# Side-chain substitutions in a nanobody directed at a sigma factor region 4 domain

The target is an RNA polymerase sigma factor 70 region 4 type 2 domain-containing protein from Bacilli.

Target sequence: MNTTDDRINAQLTKYFQTVITNAAAQYYKKKFTLIEKELSEESLNLENSLFVNELTIADITILGIPLIIENNALLQAMEKLSESEQYFLIEKFIFDKTDREIGEVLGISRQGVTNLKHRLYKRLYSQL

Starting nanobody, numbered sequentially along the chain: QVQLQESGGGLVQAGGSLRLSCTASGRTEGIWTMGWFRQAPGKEREFVATVWVGDDFTDYADSVKGRFTISRDNAKNTVYLQMNSLKPEDTAVYYCAARQLSDFDLYRHVLYWGQGTQVTVSS

Here is the predicted structure of the unmutated complex.
Amino acid sequence: MNTTDDRINAQLTKYFQTVITNAAAQYYKKKFTLIEKELSEESLNLENSLFVNELTIADITILGIPLIIENNALLQAMEKLSESEQYFLIEKFIFDKTDREIGEVLGISRQGVTNLKHRLYKRLYSQL
Amino acid sequence: QVQLQESGGGLVQAGGSLRLSCTASGRTEGIWTMGWFRQAPGKEREFVATVWVGDDFTDYADSVKGRFTISRDNAKNTVYLQMNSLKPEDTAVYYCAARQLSDFDLYRHVLYWGQGTQVTVSS
Repeated sequence: MNTTDDRINAQLTKYFQTVITNAAAQYYKKKFTLIEKELSEESLNLENSLFVNELTIADITILGIPLIIENNALLQAMEKLSESEQYFLIEKFIFDKTDREIGEVLGISRQGVTNLKHRLYKRLYSQL
Repeated sequence: QVQLQESGGGLVQAGGSLRLSCTASGRTEGIWTMGWFRQAPGKEREFVATVWVGDDFTDYADSVKGRFTISRDNAKNTVYLQMNSLKPEDTAVYYCAARQLSDFDLYRHVLYWGQGTQVTVSS
């Protein structure tokens, strides 16, 4: 992979990181509420966690994570992701894994991660 | 919670072929990949091949590309490794591995290993 390809991939990674983190806002809100409930159940009202669950809405759900995606072209592209592309998206952008860590978690080689990343980015970018 | 049973290992002459299989049993829901690793004497365990259960993505180590083919039978929870044009360097214990997403809310991943099957390639 040459320096130009690396720069383009880094720019796409930063763009998708921003968009997908924002799209997962309800997931992060739910996760924060559950953690706060566990840390403070000795002194706080449990009904707040139920209220948060009632506010969850999504344009699409990927591997159980609800996403609100305002860009319709991006939404359509995400609806077409294969299972392996969905796992890469979640590990990379929701769980902040490096490409090396993704290879270890998914059980694929370094080149396999590169191939999967290119498949995902091509699919997402082609609809923008 | 998941048991992996390998079969198909053995002794073969260089240039020959073997087919390994690995069947997953137990609580197999949520397995997303199955694959093969190998460990030669005195060496670290190394990646061989992986296949996804839910799509067509496959991955191979460079040393086996073009010679080995991984495939799956999802109805039987079984993966196969067809090993052609075997070389003495392919001699190793071959381990089946499976990865399972056991908790979507906490994104817990579990890695299971089989007991291994010996492949010996004579000159």

Every structure and binding effect described here is a computational prediction, not a measurement.

## 1. L101F

If the binder is given L101F, it will likely bind the target far worse. The original leucine in CDR3 rests against target Y87, whereas the variant has no reliably modelled pose. A larger, rigid ring may crowd this spot. The starting design remains the running best.

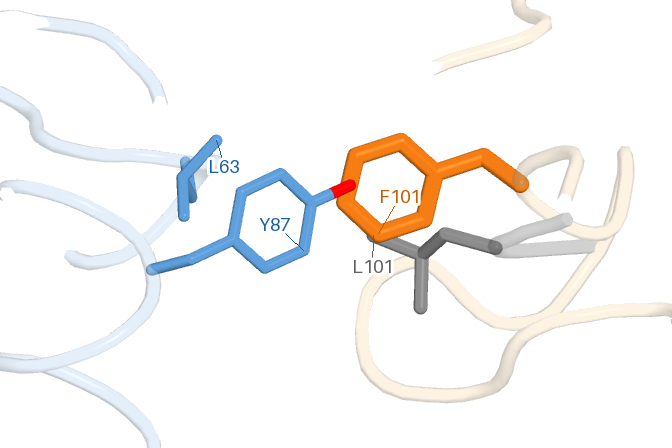
L101F near target L63 and Y87, with the old side chain gray, the new one orange and target residues blue. Only one of the repeated predictions is pictured each time, with dashes for its possible hydrogen bonds; the text follows the consensus of the predictions, so the two can differ.

## 2. Y107I

In this model, Y107I appears to leave the binder far worse at binding the target, and it is discarded. The CDR3 tyrosine lies against target I90 and F95, but with isoleucine no dependable complex emerges. Its branched shape may fit poorly despite being hydrophobic.

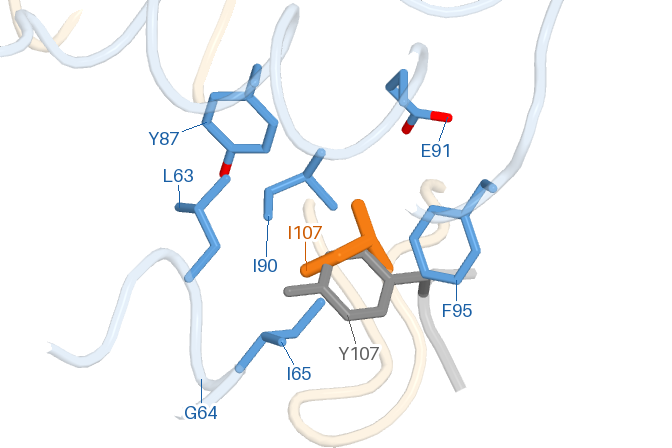
Y107I with target L63, Y87, I90, E91 and F95.

## 3. D55S

Swapped into the running best, D55S severely impairs predicted binding and is rejected. The CDR2 aspartate hydrogen-bonds to target S82 and S84 and to the backbone of E83 and S84, where a helix begins. Carboxylates suit the exposed amides of a helix start. The shorter, neutral serine probably cannot sustain this network, and the variant's placement is uncertain.

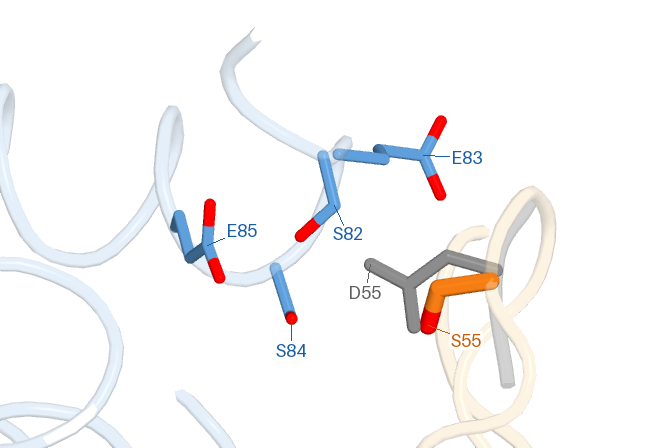
D55S overlaid on the earlier design's pose, beside target S82, E83, S84 and E85.

## 4. G54R+F104I

With G54R+F104I, the binder will likely bind the target far better. In CDR2, the glycine's backbone hydrogen bond to target E83 gives way to arginine packing and a salt bridge with that residue. In CDR3, the phenylalanine touches target L63, while isoleucine also reaches G64. Binder W32 gains a hydrogen bond to target Y87.

Charge pairing and a closer fit are both plausible causes, and their shares cannot be separated. This variant becomes the running best.

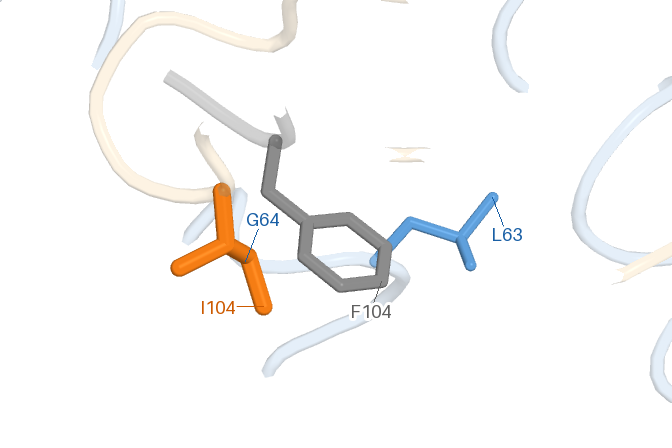
F104I beside target L63 and G64.

## 5. R54D+R99G

In this model, R54D+R99G appears to leave the binder far worse at binding, without a trustworthy pose. Aspartate replaces the salt-bridge partner of target E83 with a like charge. Glycine removes a CDR3 side chain that lies on target L106, at a position that hydrogen-bonds to the backbone of target E104 and V105. Either could be responsible, and neither is kept.

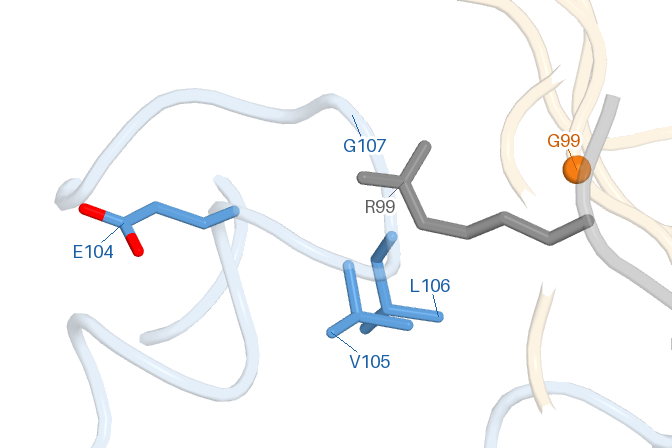
R99G near target E104, V105, L106 and G107.

## 6. T50D+R54H

Introduced into the running best, T50D+R54H sharply impairs predicted binding, leaving the pose unresolved. The CDR2 threonine hydrogen-bonds to the backbone of target G107 and touches I108, a setting that may not tolerate aspartate's charge. Histidine, shorter than arginine and mostly neutral, is a doubtful partner for target E83. The effects are confounded, and both substitutions are dropped.

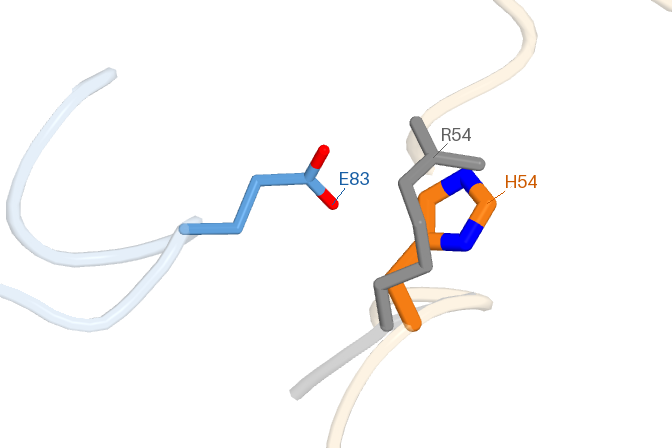
R54H overlaid on the earlier design's pose, beside target E83.

## 7. W32Y

If the binder is given W32Y, it will likely bind the target better. This CDR1 position keeps its packing against target Y87 and L106 but loses its hydrogen bond to Y87. Elsewhere, binder H109 gains a hydrogen bond to target E91, and binder R99 reaches target G107. The smaller ring may let neighbouring residues settle more favorably. W32Y joins the running best.

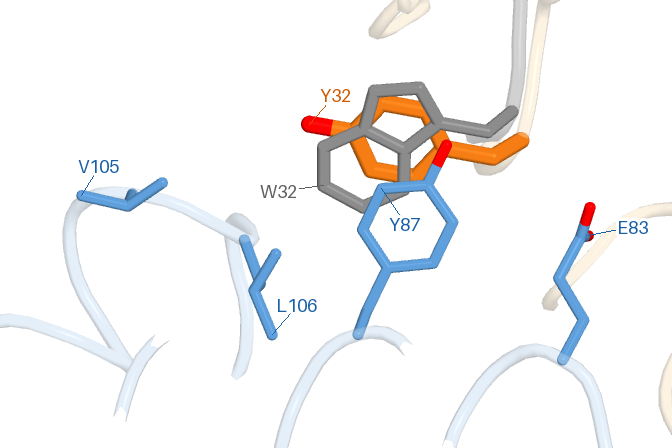
W32Y with target E83, Y87, V105 and L106.

## 8. D59A

In this model, D59A appears to leave the binder far worse at binding, so the CDR2 aspartate stays. Alanine still touches target I108 but forfeits the hydrogen bonds to the side chain and backbone of target S109. Binder T50 also loses its bond to target G107. New contacts elsewhere do not compensate, suggesting that polar anchoring to this target loop matters.

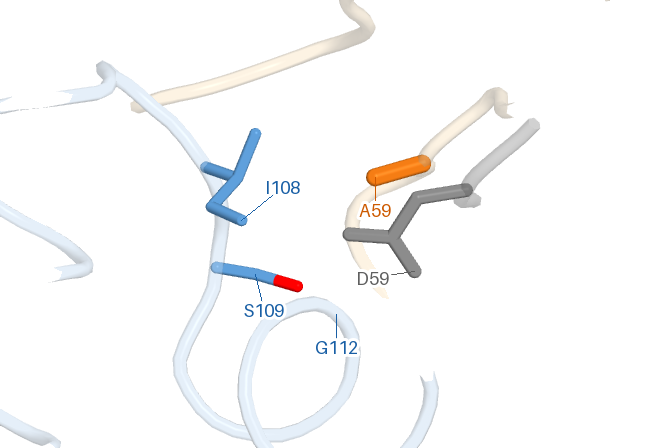
D59A near target I108, S109 and G112.

## 9. Y32F+F57W

Swapped into the running best, Y32F+F57W does not appreciably alter predicted binding. Phenylalanine preserves the packing on target Y87 and L106. In CDR2, tryptophan keeps target G112, L116 and R119 while trading N115 for I108, and binder D56 loses its salt bridge to target R119. Both sites seem to accept another aromatic ring, although opposing effects could cancel. The running best is unchanged.

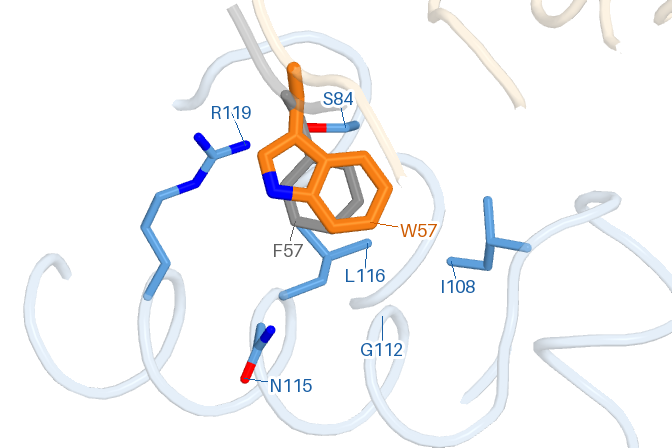
F57W with target S84, I108, G112, N115, L116 and R119.

## 10. D55S+D59A

Given D55S+D59A, the binder will likely bind the target far worse, and no convincing pose is found. The pair removes the carboxylates that bond to target S82–S84 and S109, the first of which now also forms a salt bridge with target R119. The outcome agrees with each substitution's earlier effect alone, and both aspartates are retained.

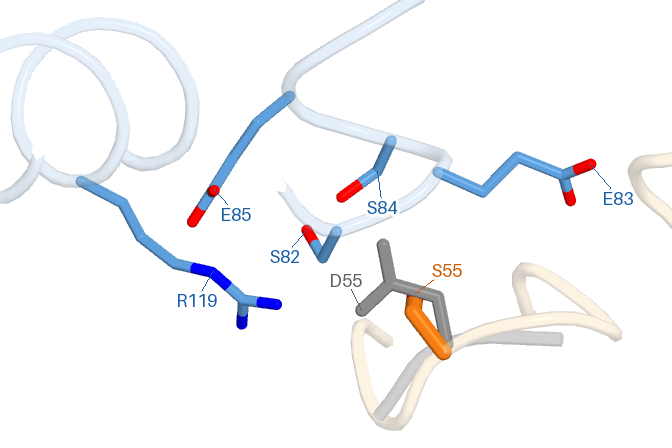
D55S overlaid on the earlier design's pose, with target S82, E83, S84, E85 and R119.

## 11. D105L

In this model, D105L appears to leave the binder no better or worse at binding. Neither side chain at this CDR3 position contacts the target consistently, which probably explains why exchanging a charge for a hydrophobic group matters so little. The substitution is not adopted.

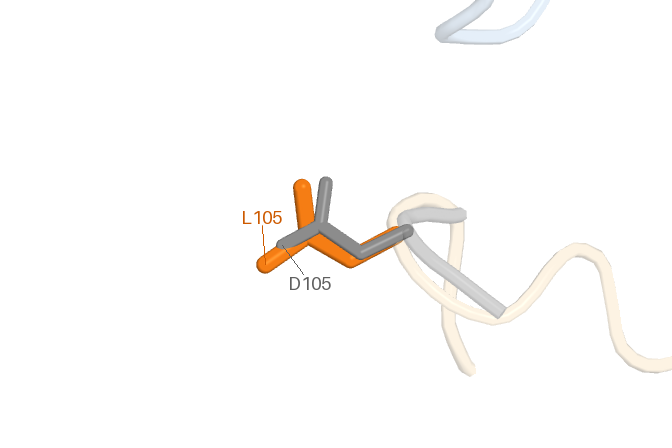
D105L, with no target residue close enough to be drawn.

## 12. W52E

Placed in the running best, W52E greatly impairs predicted binding and is discarded. The CDR2 tryptophan packs against target E83, S84, Y87 and L106, whereas glutamate yields no credible complex. Losing the ring and bringing negative charge near target E83 probably both count against it.

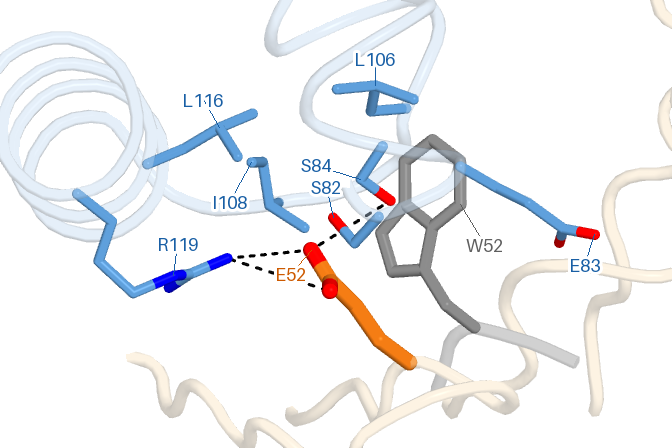
W52E among target S82, E83, S84, L106, I108, L116 and R119.

## 13. R99T

If the binder is given R99T, it will likely bind the target worse. Arginine lies along target V105, L106 and G107 and hydrogen-bonds to the backbone of target E104 and V105. Threonine only grazes V105 and L106, apparently too short to cover this surface. Arginine is kept.

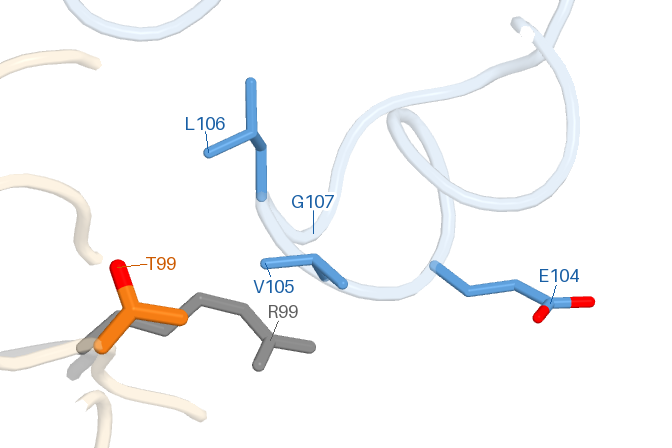
R99T beside target E104, V105, L106 and G107.

## 14. Y107G

In this model, Y107G appears to leave binding about the same, and it is not carried forward. The tyrosine contacts target L63, I90, E91 and F95 and hydrogen-bonds to E91, while glycine merely brushes F95. The contacts do not explain this tolerance. The earlier penalty for isoleucine may reflect a poor fit rather than loss of the ring, though it arose in a different background.

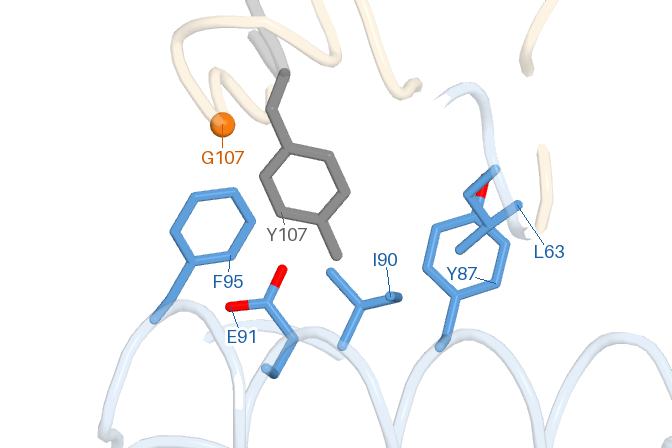
Y107G with target L63, Y87, I90, E91 and F95.

## 15. W52F

Swapped into the running best, W52F boosts predicted binding and is retained. Phenylalanine gives up target E83 but still packs on S84, Y87 and L106. Binder T50, D55 and F57 gain packing on target G107, S82 and S84, respectively, although D55 loses its salt bridge to target R119. A compact ring may seat CDR2 more snugly while preserving the hydrophobic surface that glutamate lacks.

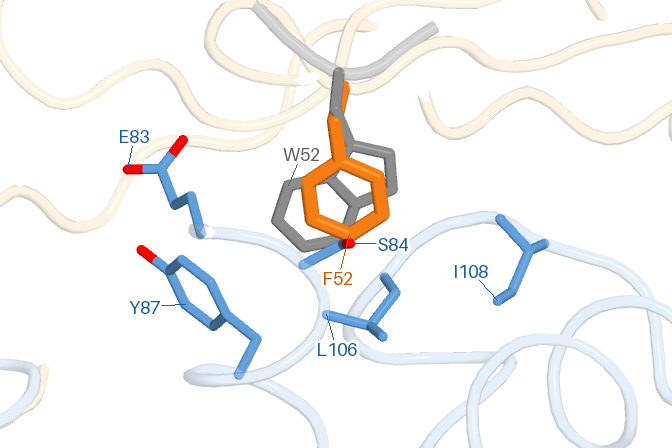
W52F with target E83, S84, Y87, L106 and I108.

## 16. R99Y

With R99Y, the binder will likely bind the target much as before. Tyrosine loses arginine's hydrogen bonds to the target backbone but covers V105 as well as L106 and G107. Set beside threonine, this suggests that reach and packing matter more here than positive charge. The running best keeps arginine.

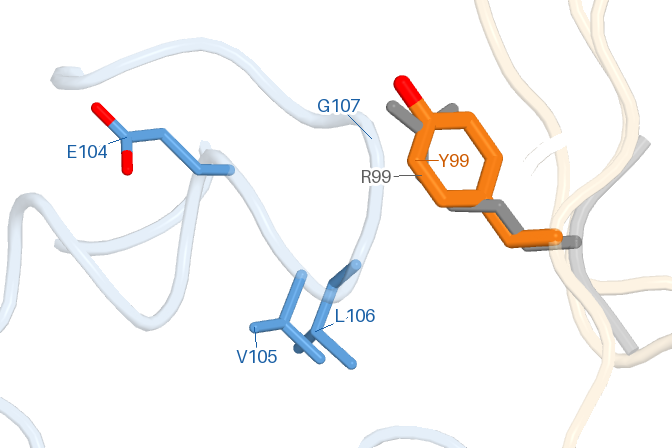
R99Y beside target E104, V105, L106 and G107.

## The final design and what the target favors

The best design overall carries W32Y+W52F+G54R+F104I. It has a confidently modelled interface and is predicted to bind far better than the starting nanobody.

Final sequence: QVQLQESGGGLVQAGGSLRLSCTASGRTEGIYTMGWFRQAPGKEREFVATVFVRDDFTDYADSVKGRFTISRDNAKNTVYLQMNSLKPEDTAVYYCAARQLSDIDLYRHVLYWGQGTQVTVSS

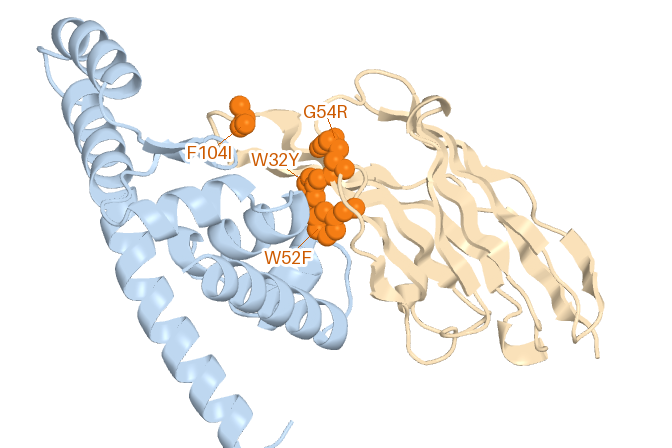
The final complex, with the target pale blue, the binder pale orange and side chains that differ from the start shown as orange spheres.

The predictions favor an aromatic core flanked by polar anchors. Against target Y87 and L106, single rings at binder positions 32 and 52 do better than tryptophan. Binder D55 and D59 supply carboxylates for target S82–S84 and S109, and neither tolerates the neutral replacement tried. Binder position 57 accommodates an aromatic ring near target L116 and R119, while position 99 prefers a long or large side chain across target V105–G107.

Binder R54 opposite target E83 and binder I104 against target L63 and G64 are favored as a pair. Binder position 105 appears permissive, and Y107 seems dispensable despite its contacts, though not freely replaceable.

On the binder, the predictions argue against glutamate at 52, threonine at 99, phenylalanine at 101 and isoleucine at 107. Aspartate at 50, aspartate or histidine at 54, and glycine at 99 are also suspect, but the evidence against them comes only from paired substitutions.